Q: The target is an IPT/TIG domain-containing protein from Gemmatimonas: MIRPAPGRFSLCRRTRWIVPVLMLSLGVACRRAAPGDSAPPAVLEVSPEPIVVRAGQPNDVTIRGTGFDATANTVTVGSVILTAVVSSRGGTVIALSLPDRVPSGGGAAPMLWSPGRYALTVSNGRGSSAPVMVTIQEPR

The starting binder is a nanobody, numbered sequentially along its chain: QLQLVESGGGLVQAGGSMRLSCAASGSILYFAVGWHRQAPGKQRELVAAIGDDGTKYDDSVKGRFTISRDNTKNTVYLQMNSLKVEDTAVYYCARGQGSSFDSAYWGQGTQVTVSS

Co-folded model of the target and the binder:
């Protein structure tokens, strides 16, 4: 527990008396920023599910979660990496259009998405989210 | 399919006012929407944008132009006051894709001509 990265504790100040019981000692008077302020982003929901990808149209998804940066998120869906992604609602919503084609690697032309399940993550200066699985389908 | 349709352009005398509308056929909620303009022989430039965190304006239009949106109508407006001849351009509405560097979905444009 206790430690983590930023090492200053002098700001504490605070209460003039020490709680006499060790288990109640609140050395946490120099509280770190709230977990949401320094915690990695987290993805709670991605909609729609499934995501139906159509060529020549916006393929909009909404990612709900916490800890998104205002402007500097990276969203990864399988091999697709979208950078400089903005968020809304105090870092809790990302609205994003998926491309209709994915990179093929090695300079080959992009290919249509293969239907299937893909890991989606959000990363920013606070770290990376745990992956959330999304389903990508063709139009019926 | 998302379509953006601009309206409200035309001819106006310098010092006049004009309001442009951009109607979207699909949701613009949470996406940034902006107005860009392109004068003959010049590159397209951002005029104003509206997003969740507020509005942005090019310095040349601050205090004269106001962008607003009505999410219930999926429509974004550009109120242009104190128009100058140098405001003459084709004005395009654009919705972003969620990244500040992504391409946008563009409308067809509406001509604004300011006569001296």
């Amino acid at each position: 527990m206790i430690r983590p990265a930023p090492g200053r504790f002098s700001l504490c100040r605070r209460t003039r008396w020490i709680v006499p019981v060790l288990m109640l000692s609140l050395g946490v008077a120099c509280r770190r920023a709230a977990p949401g302020d320094s915690a990695p982003p987290a993805v709670l929901e991605v909609s729609p599910e499934p995501i139906v990808v159509r060529a020549g149209q916006p393929n909009d998804v909404t990612i709900r979660g916490t800890g998104f940066d205002a402007t500097a998120n990276t969203v990864t869906v399988g091999s697709v990496i979208l950078t400089a992604v903005v968020s809304s609602r105090g870092g809790t919503v990302i609205a994003l259009s998926l491309p209709d084609r994915v990179p093929s690697g090695g300079g080959a032309a992009p290919m249509l998405w293969s239907p299937g399940r893909y890991a989606l993550t959000v990363s920013n200066g606070r770290g990376s989210s745990a992956p959330v699985m999304v389903t990508i389908q063709e139009p019926r | 399919q998302l379509q953006l349709v601009e309206s409200g352009g035309g001819l106006v005398q310098a010092g006049g006012s004009m309001r442009l509308s951009c109607a979207a056929s699909g949701s613009i909620l949470y996406f940034a929407v902006g107005w860009h303009r392109q004068a003959p022989g010049k590159q397209r430039e951002l005029v104003a944008a509206i997003g969740d965190d507020g509005t942005k304006y090019d310095d040349s239009v601050k205090g004269r132009f106001t962008i607003s949106r009505d999410n219930t109508k999926n429509t974004v407006y550009l109120q242009m006051n104190s128009l100058k001849v140098e405001d003459t351009a084709v004005y395009y509405c654009a919705r972003g894709q969620g990244s500040s560097f992504d391409s946008a979905y563009w409308g067809q444009g509406t001509q604004v001509t300011v006569s001296s």

A: All structures and binding effects here are predicted by computation, not measured.

Q: Binder Tyr105, in CDR3, rests against target Pro58. What does Y105R do?

A: It is predicted to be very damaging. Arginine still meets Pro58, but binder Gln1 and Leu2 lose their contacts and Gln97 rearranges its hydrogen bonds. An aromatic ring probably suits the proline better than a flexible, charged chain.

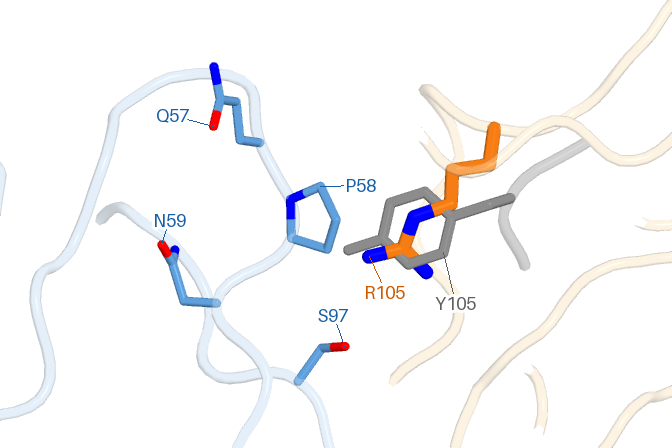
Y105R near target Gln57 and Pro58, with the old side chain gray, the new one orange and target residues blue. These views use one predicted model apiece and draw its polar contacts as dashes; the text goes by what most predictions agree on, which may be fewer bonds.

Q: In CDR2, binder Asp52 touches target Ser88 and hydrogen-bonds to the Arg89 backbone. How does D52T fare?

A: The variant is far inferior by the score and has no reliable pose. Threonine's branched, neutral side chain may be unable to reproduce that bond.

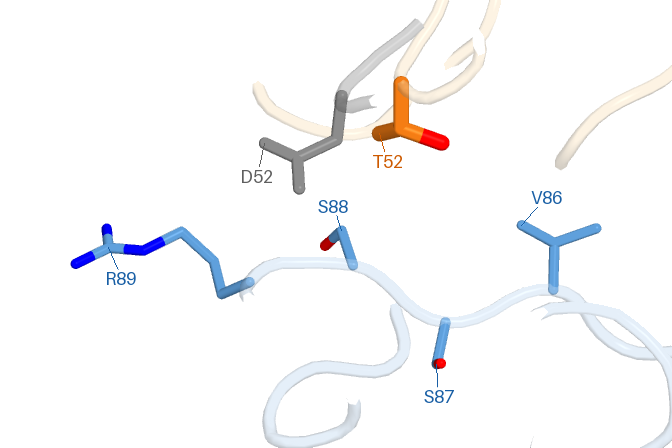
D52T beside target Ser88 and Arg89.

Q: Binder Phe31 lies against target Asp60, Ala95 and Leu96, while binder Gly98 shares a backbone hydrogen bond with target Val86. What about F31Y+G98M?

A: The pair is predicted to be damaging. Tyr31 adds hydrogen bonds to target Asp60 and Leu96, but Met98 makes no lasting contact, and binder Asp52 and Gln97 lose their original hydrogen bonds. Those losses may outweigh the gains, though neither mutation can be singled out.

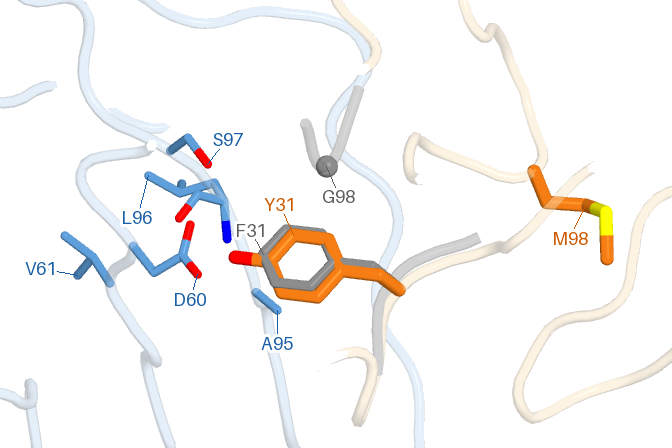
F31Y+G98M with target Asp60, Ala95 and Leu96.

Q: Binder Tyr30, in CDR1, sits against target Ser88, Arg89 and Val93. What happens with Y30Q?

A: Severe damage is predicted, with no dependable placement of the binder. Glutamine presumably cannot replace the ring's broad packing surface.

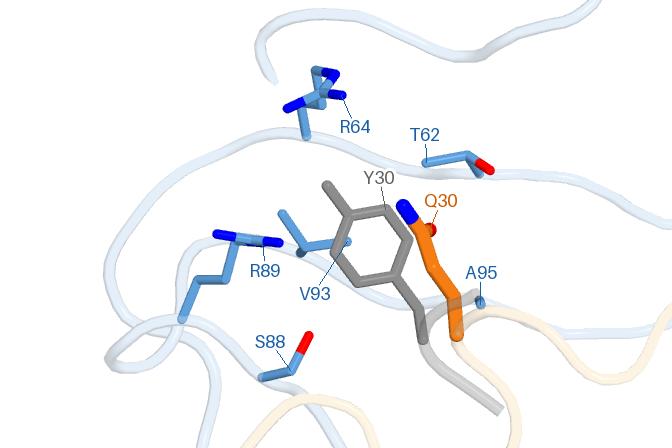
Y30Q near target Ser88, Arg89 and Val93.

Q: And D52N+Y105F, which changes the binder's contacts with target Ser88, Arg89 and Pro58?

A: By the score it is far inferior, and its pose is uncertain. Asparagine keeps aspartate's shape without its charge, which may matter near target Arg89, but this variant alone cannot separate the mutations.

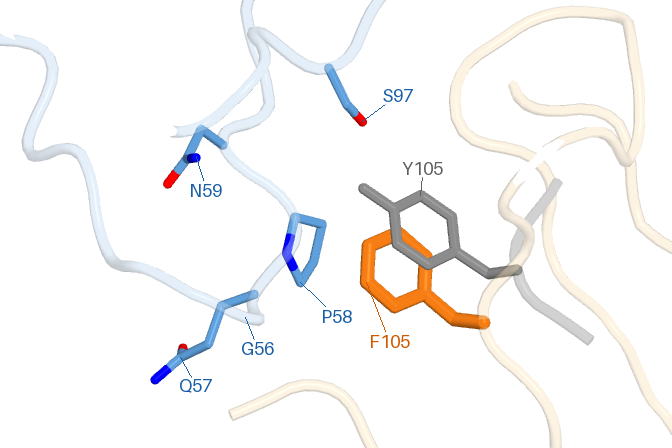
Y105F beside target Gln57 and Pro58.

Q: D52N+S100K pairs the same change near target Ser88 with one at binder Ser100, which has no stable contact. What follows?

A: This too is predicted to be very damaging, with no trustworthy pose. The shared D52N is the natural suspect, although it is not isolated.

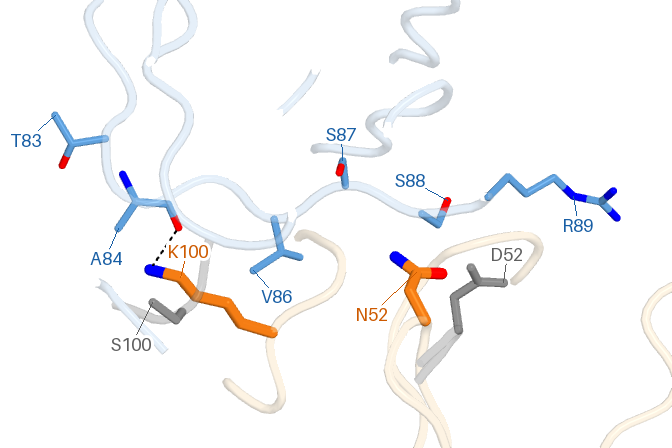
D52N+S100K with target Thr83, Ala84, Ser88 and Arg89.

Q: What does F31M do to the binder, replacing the ring on target Asp60, Ala95 and Leu96?

A: It leaves the binder inferior by the score. Met31 keeps Asp60 and Ala95 but loses Leu96. Binder Tyr30 gains contacts, while Asp52, Gln97 and Gly98 lose hydrogen bonds to the target backbone. The phenyl ring may help seat all three loops.

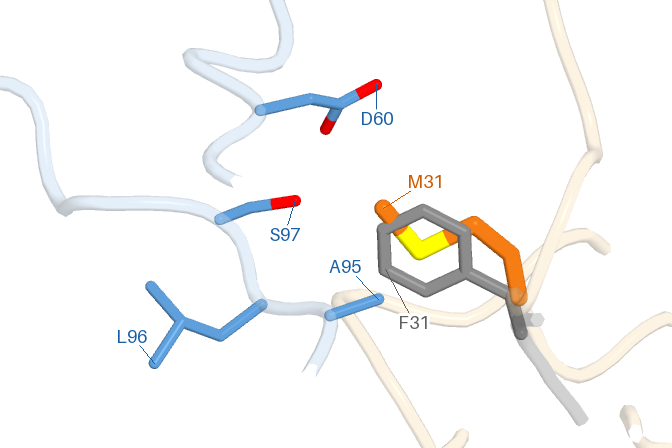
F31M against target Asp60, Ala95 and Leu96.

Q: Y30G+G98T alters the binder's ring on target Ser88, Arg89 and Val93, and its glycine bonded to Val86. What is the result?

A: The combination is predicted to be highly damaging, and no clear pose emerges. Removing the ring or crowding the backbone contact could each be responsible.

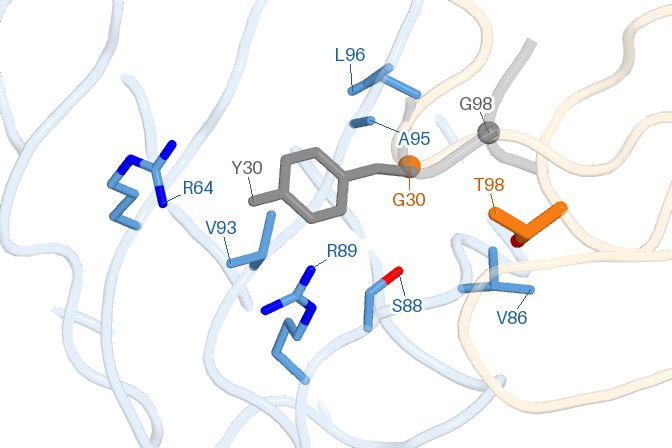
Y30G+G98T laid onto the earlier design's pose, near target Val86, Ser88, Arg89 and Val93.

Q: Binder Ser99 only grazes target Thr83, Ala84 and Val85. How about S99E?

A: That variant is far inferior by the score. The binder shifts, Glu99 brushes target Thr71 and Ala84, and binder Gln97 and Gly98 lose their backbone-to-backbone bonds. A long, charged side chain seems to displace the loop.

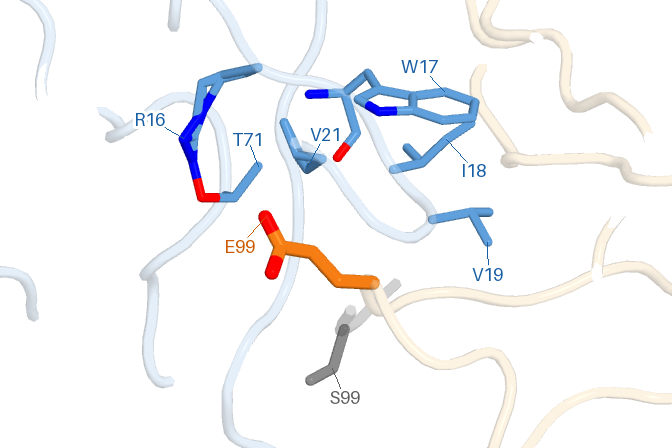
S99E with the old binder laid onto the new pose, near target Trp17, Ile18 and Thr71.

Q: What about S99A+Y105F, at that same lightly touching serine and the tyrosine on target Pro58?

A: Both together are predicted to be tolerated, with no real gain, so the starting design remains the template for mutation. In a shifted pose, Ala99 keeps the faint contacts, Phe105 meets target Gln57 and Pro58, and binder Tyr30 reaches target Ala95. The Tyr105 hydroxyl looks dispensable, which strengthens the suspicion of D52N.

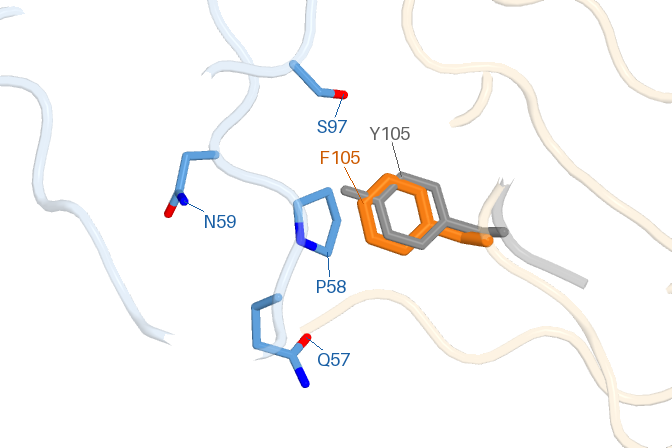
Y105F with target Gln57, Pro58 and Asn59.

Q: Binder Gln97 leans on target Ser97, and their backbones hydrogen-bond. What does Q97L do?

A: It is about level with the template by the score and is not kept. The pose moves, but Leu97 preserves both interactions, and binder Phe101 meets target Leu82. The glutamine amide appears unnecessary.

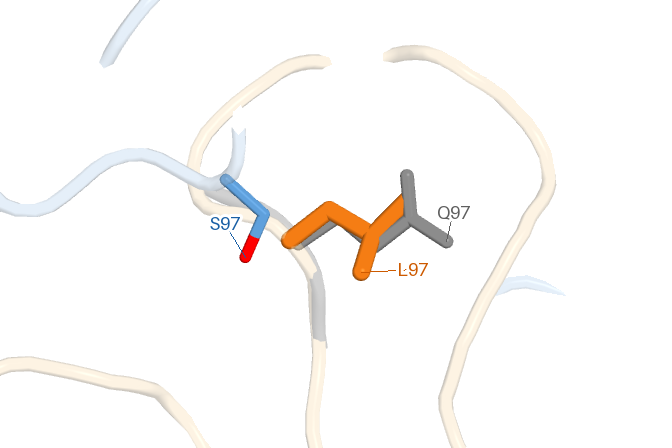
Q97L beside target Ser97, with the old binder laid onto the new pose.

Q: And D52Q, at the binder aspartate that contacts target Ser88 and Arg89?

A: It is predicted to be severely damaging, leaving the pose unresolved. Every replacement so far removes the charge, suggesting that this loop favors a short carboxylate, although no salt bridge is modelled there.

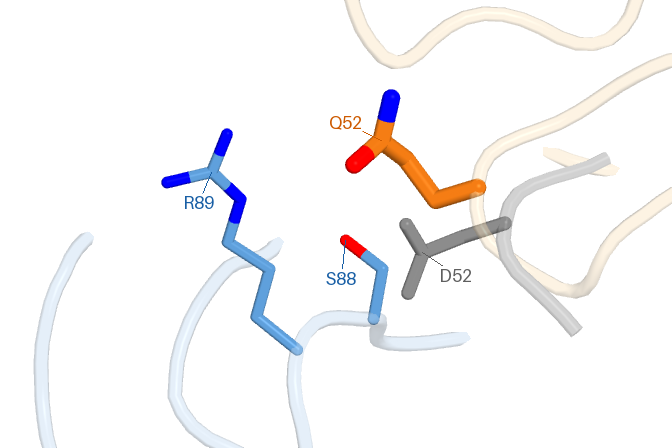
D52Q next to target Ser88 and Arg89.

Q: Binder Arg95 forms a salt bridge with target Asp60 and a hydrogen bond to target Ser97. How does R95Y compare?

A: It is far inferior by the score, with no convincing pose. Tyrosine cannot supply the positive charge, so the lost salt bridge is a likely cause.

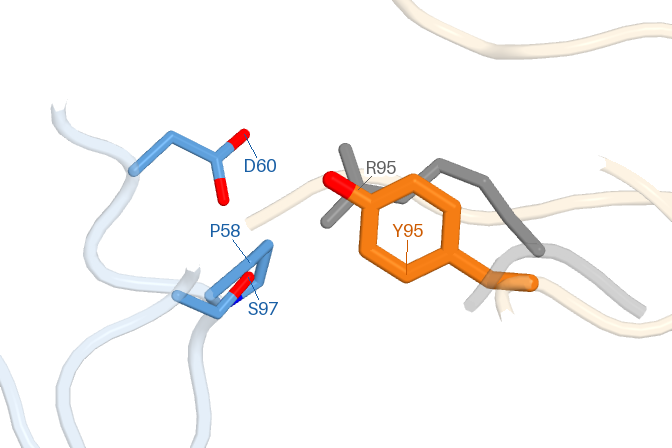
R95Y laid onto the earlier design's pose, near target Pro58, Asp60 and Ser97.

Q: Q97Y+S99P changes the binder's glutamine on target Ser97 and its serine skimming Thr83 to Val85. What is predicted?

A: The pair is predicted to be advantageous and becomes the template. The binder shifts, and Tyr97 nestles against target Leu82, Val85 and Leu96, taking over from binder Gly98 the backbone bond to target Val86. Pro99 lightly brushes target Ala84 and Val86. The ring may bury a hydrophobic patch while proline stiffens the loop, but their shares are unknown.

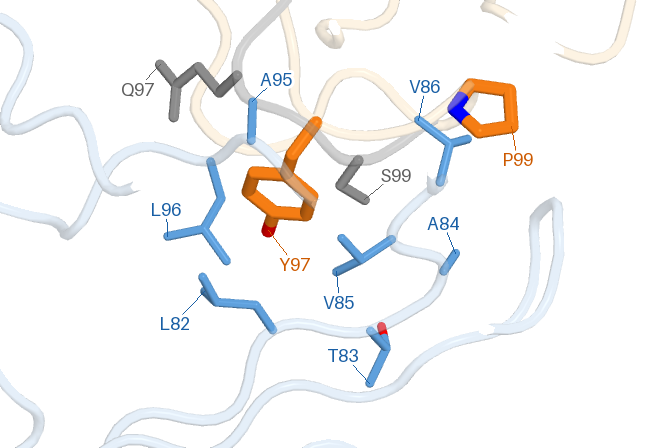
Q97Y+S99P with target Leu82, Val85, Val86 and Leu96.

Q: In this template, binder Phe31 still contacts target Asp60, Ala95 and Leu96, and binder Gly98 just skims target Ala84 and Val86. What about F31R+G98W?

A: By the score, this variant is far inferior. Arg31 gains a salt bridge to Asp60 but loses Leu96, and Trp98 rests on Val86. The pose changes, and despite new CDR2 contacts, binder Tyr30 leaves target Ser88 and binder Asp52 loses its bond to target Arg89. Either large side chain might push the binder out of position.

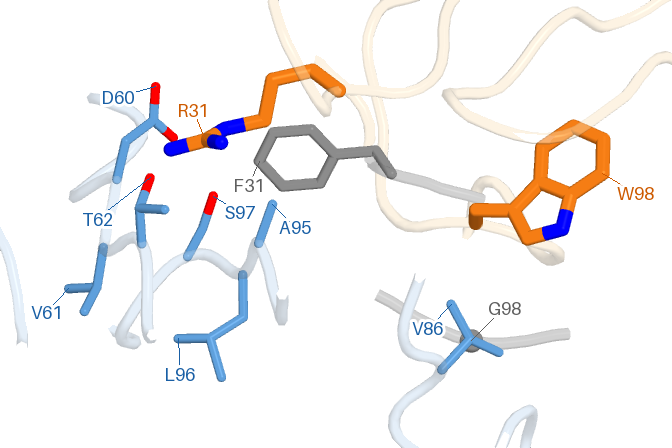
F31R+G98W with target Asp60, Val86, Ala95 and Leu96.

Q: Binder Gly51 has no consistent contact with the target. What does G51T do?

A: The variant is superior by the score and becomes the template. Thr51 sits against target Val86, binder Tyr30 gains a hydrogen bond to target Arg89, and binder Asp53 meets target Thr71. Threonine probably fills a small gap and may steady CDR2.

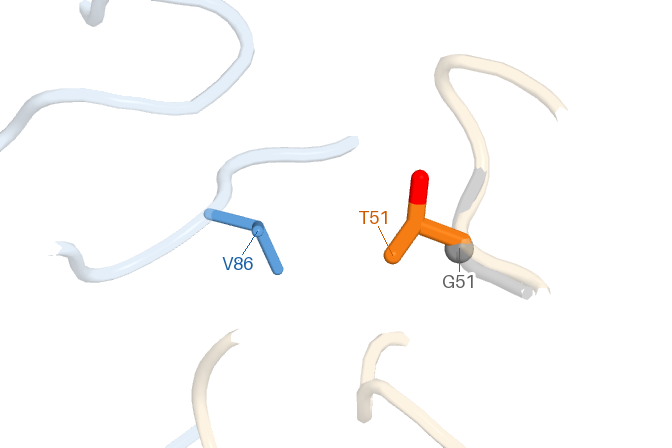
G51T beside target Val86.

Q: Binder Tyr30 now has that hydrogen bond as well as its contacts with target Ser88, Arg89 and Val93. How does Y30F fare?

A: It is predicted to be tolerated, with little change, and the template keeps tyrosine. Phe30 retains the packing without the hydrogen bond, suggesting that the ring matters more than the hydroxyl.

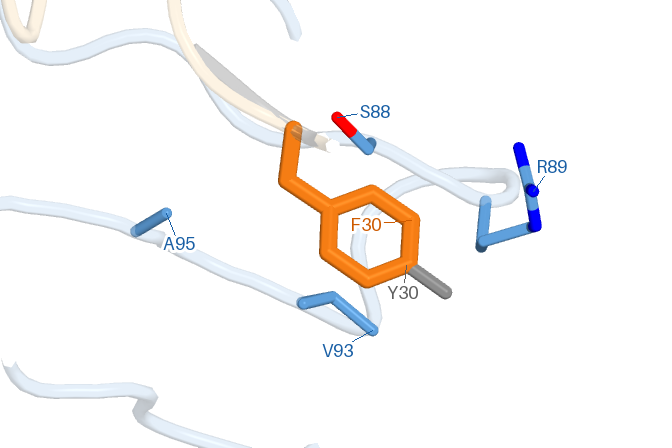
Y30F against target Ser88, Arg89 and Val93.

Q: Which design is best overall?

A: The one carrying G51T+Q97Y+S99P, which is far superior to the start by the score and has a confidently predicted interface: QLQLVESGGGLVQAGGSMRLSCAASGSILYFAVGWHRQAPGKQRELVAAITDDGTKYDDSVKGRFTISRDNTKNTVYLQMNSLKVEDTAVYYCARGYGPSFDSAYWGQGTQVTVSS

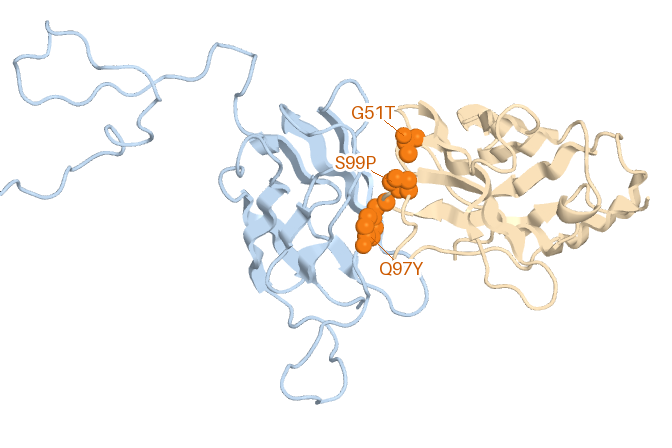
The final complex, with the target pale blue, the binder pale orange and the side chains of G51T+Q97Y+S99P as orange spheres.

Q: What does this target want from a binder?

A: The predictions favor an aromatic ring at binder position 30 against target Ser88, Arg89 and Val93, phenylalanine at 31 against target Asp60, Ala95 and Leu96, and another aromatic at 105 on target Pro58. They also favor two charged binder residues: Asp52 at the target's Arg89 backbone, and Arg95 paired with target Asp60.

The predicted gains come from binder Tyr97, together with Pro99, covering target Leu82, Val85 and Leu96, and from binder Thr51 against target Val86. In the binder, the predictions argue against replacing Asp52 or Arg95, removing the rings, or putting glutamate at 99. Larger residues at 98 also look unfavorable, though they appear only alongside other mutations. An added hydrogen bond or salt bridge seems to offer little when established contacts are lost with it.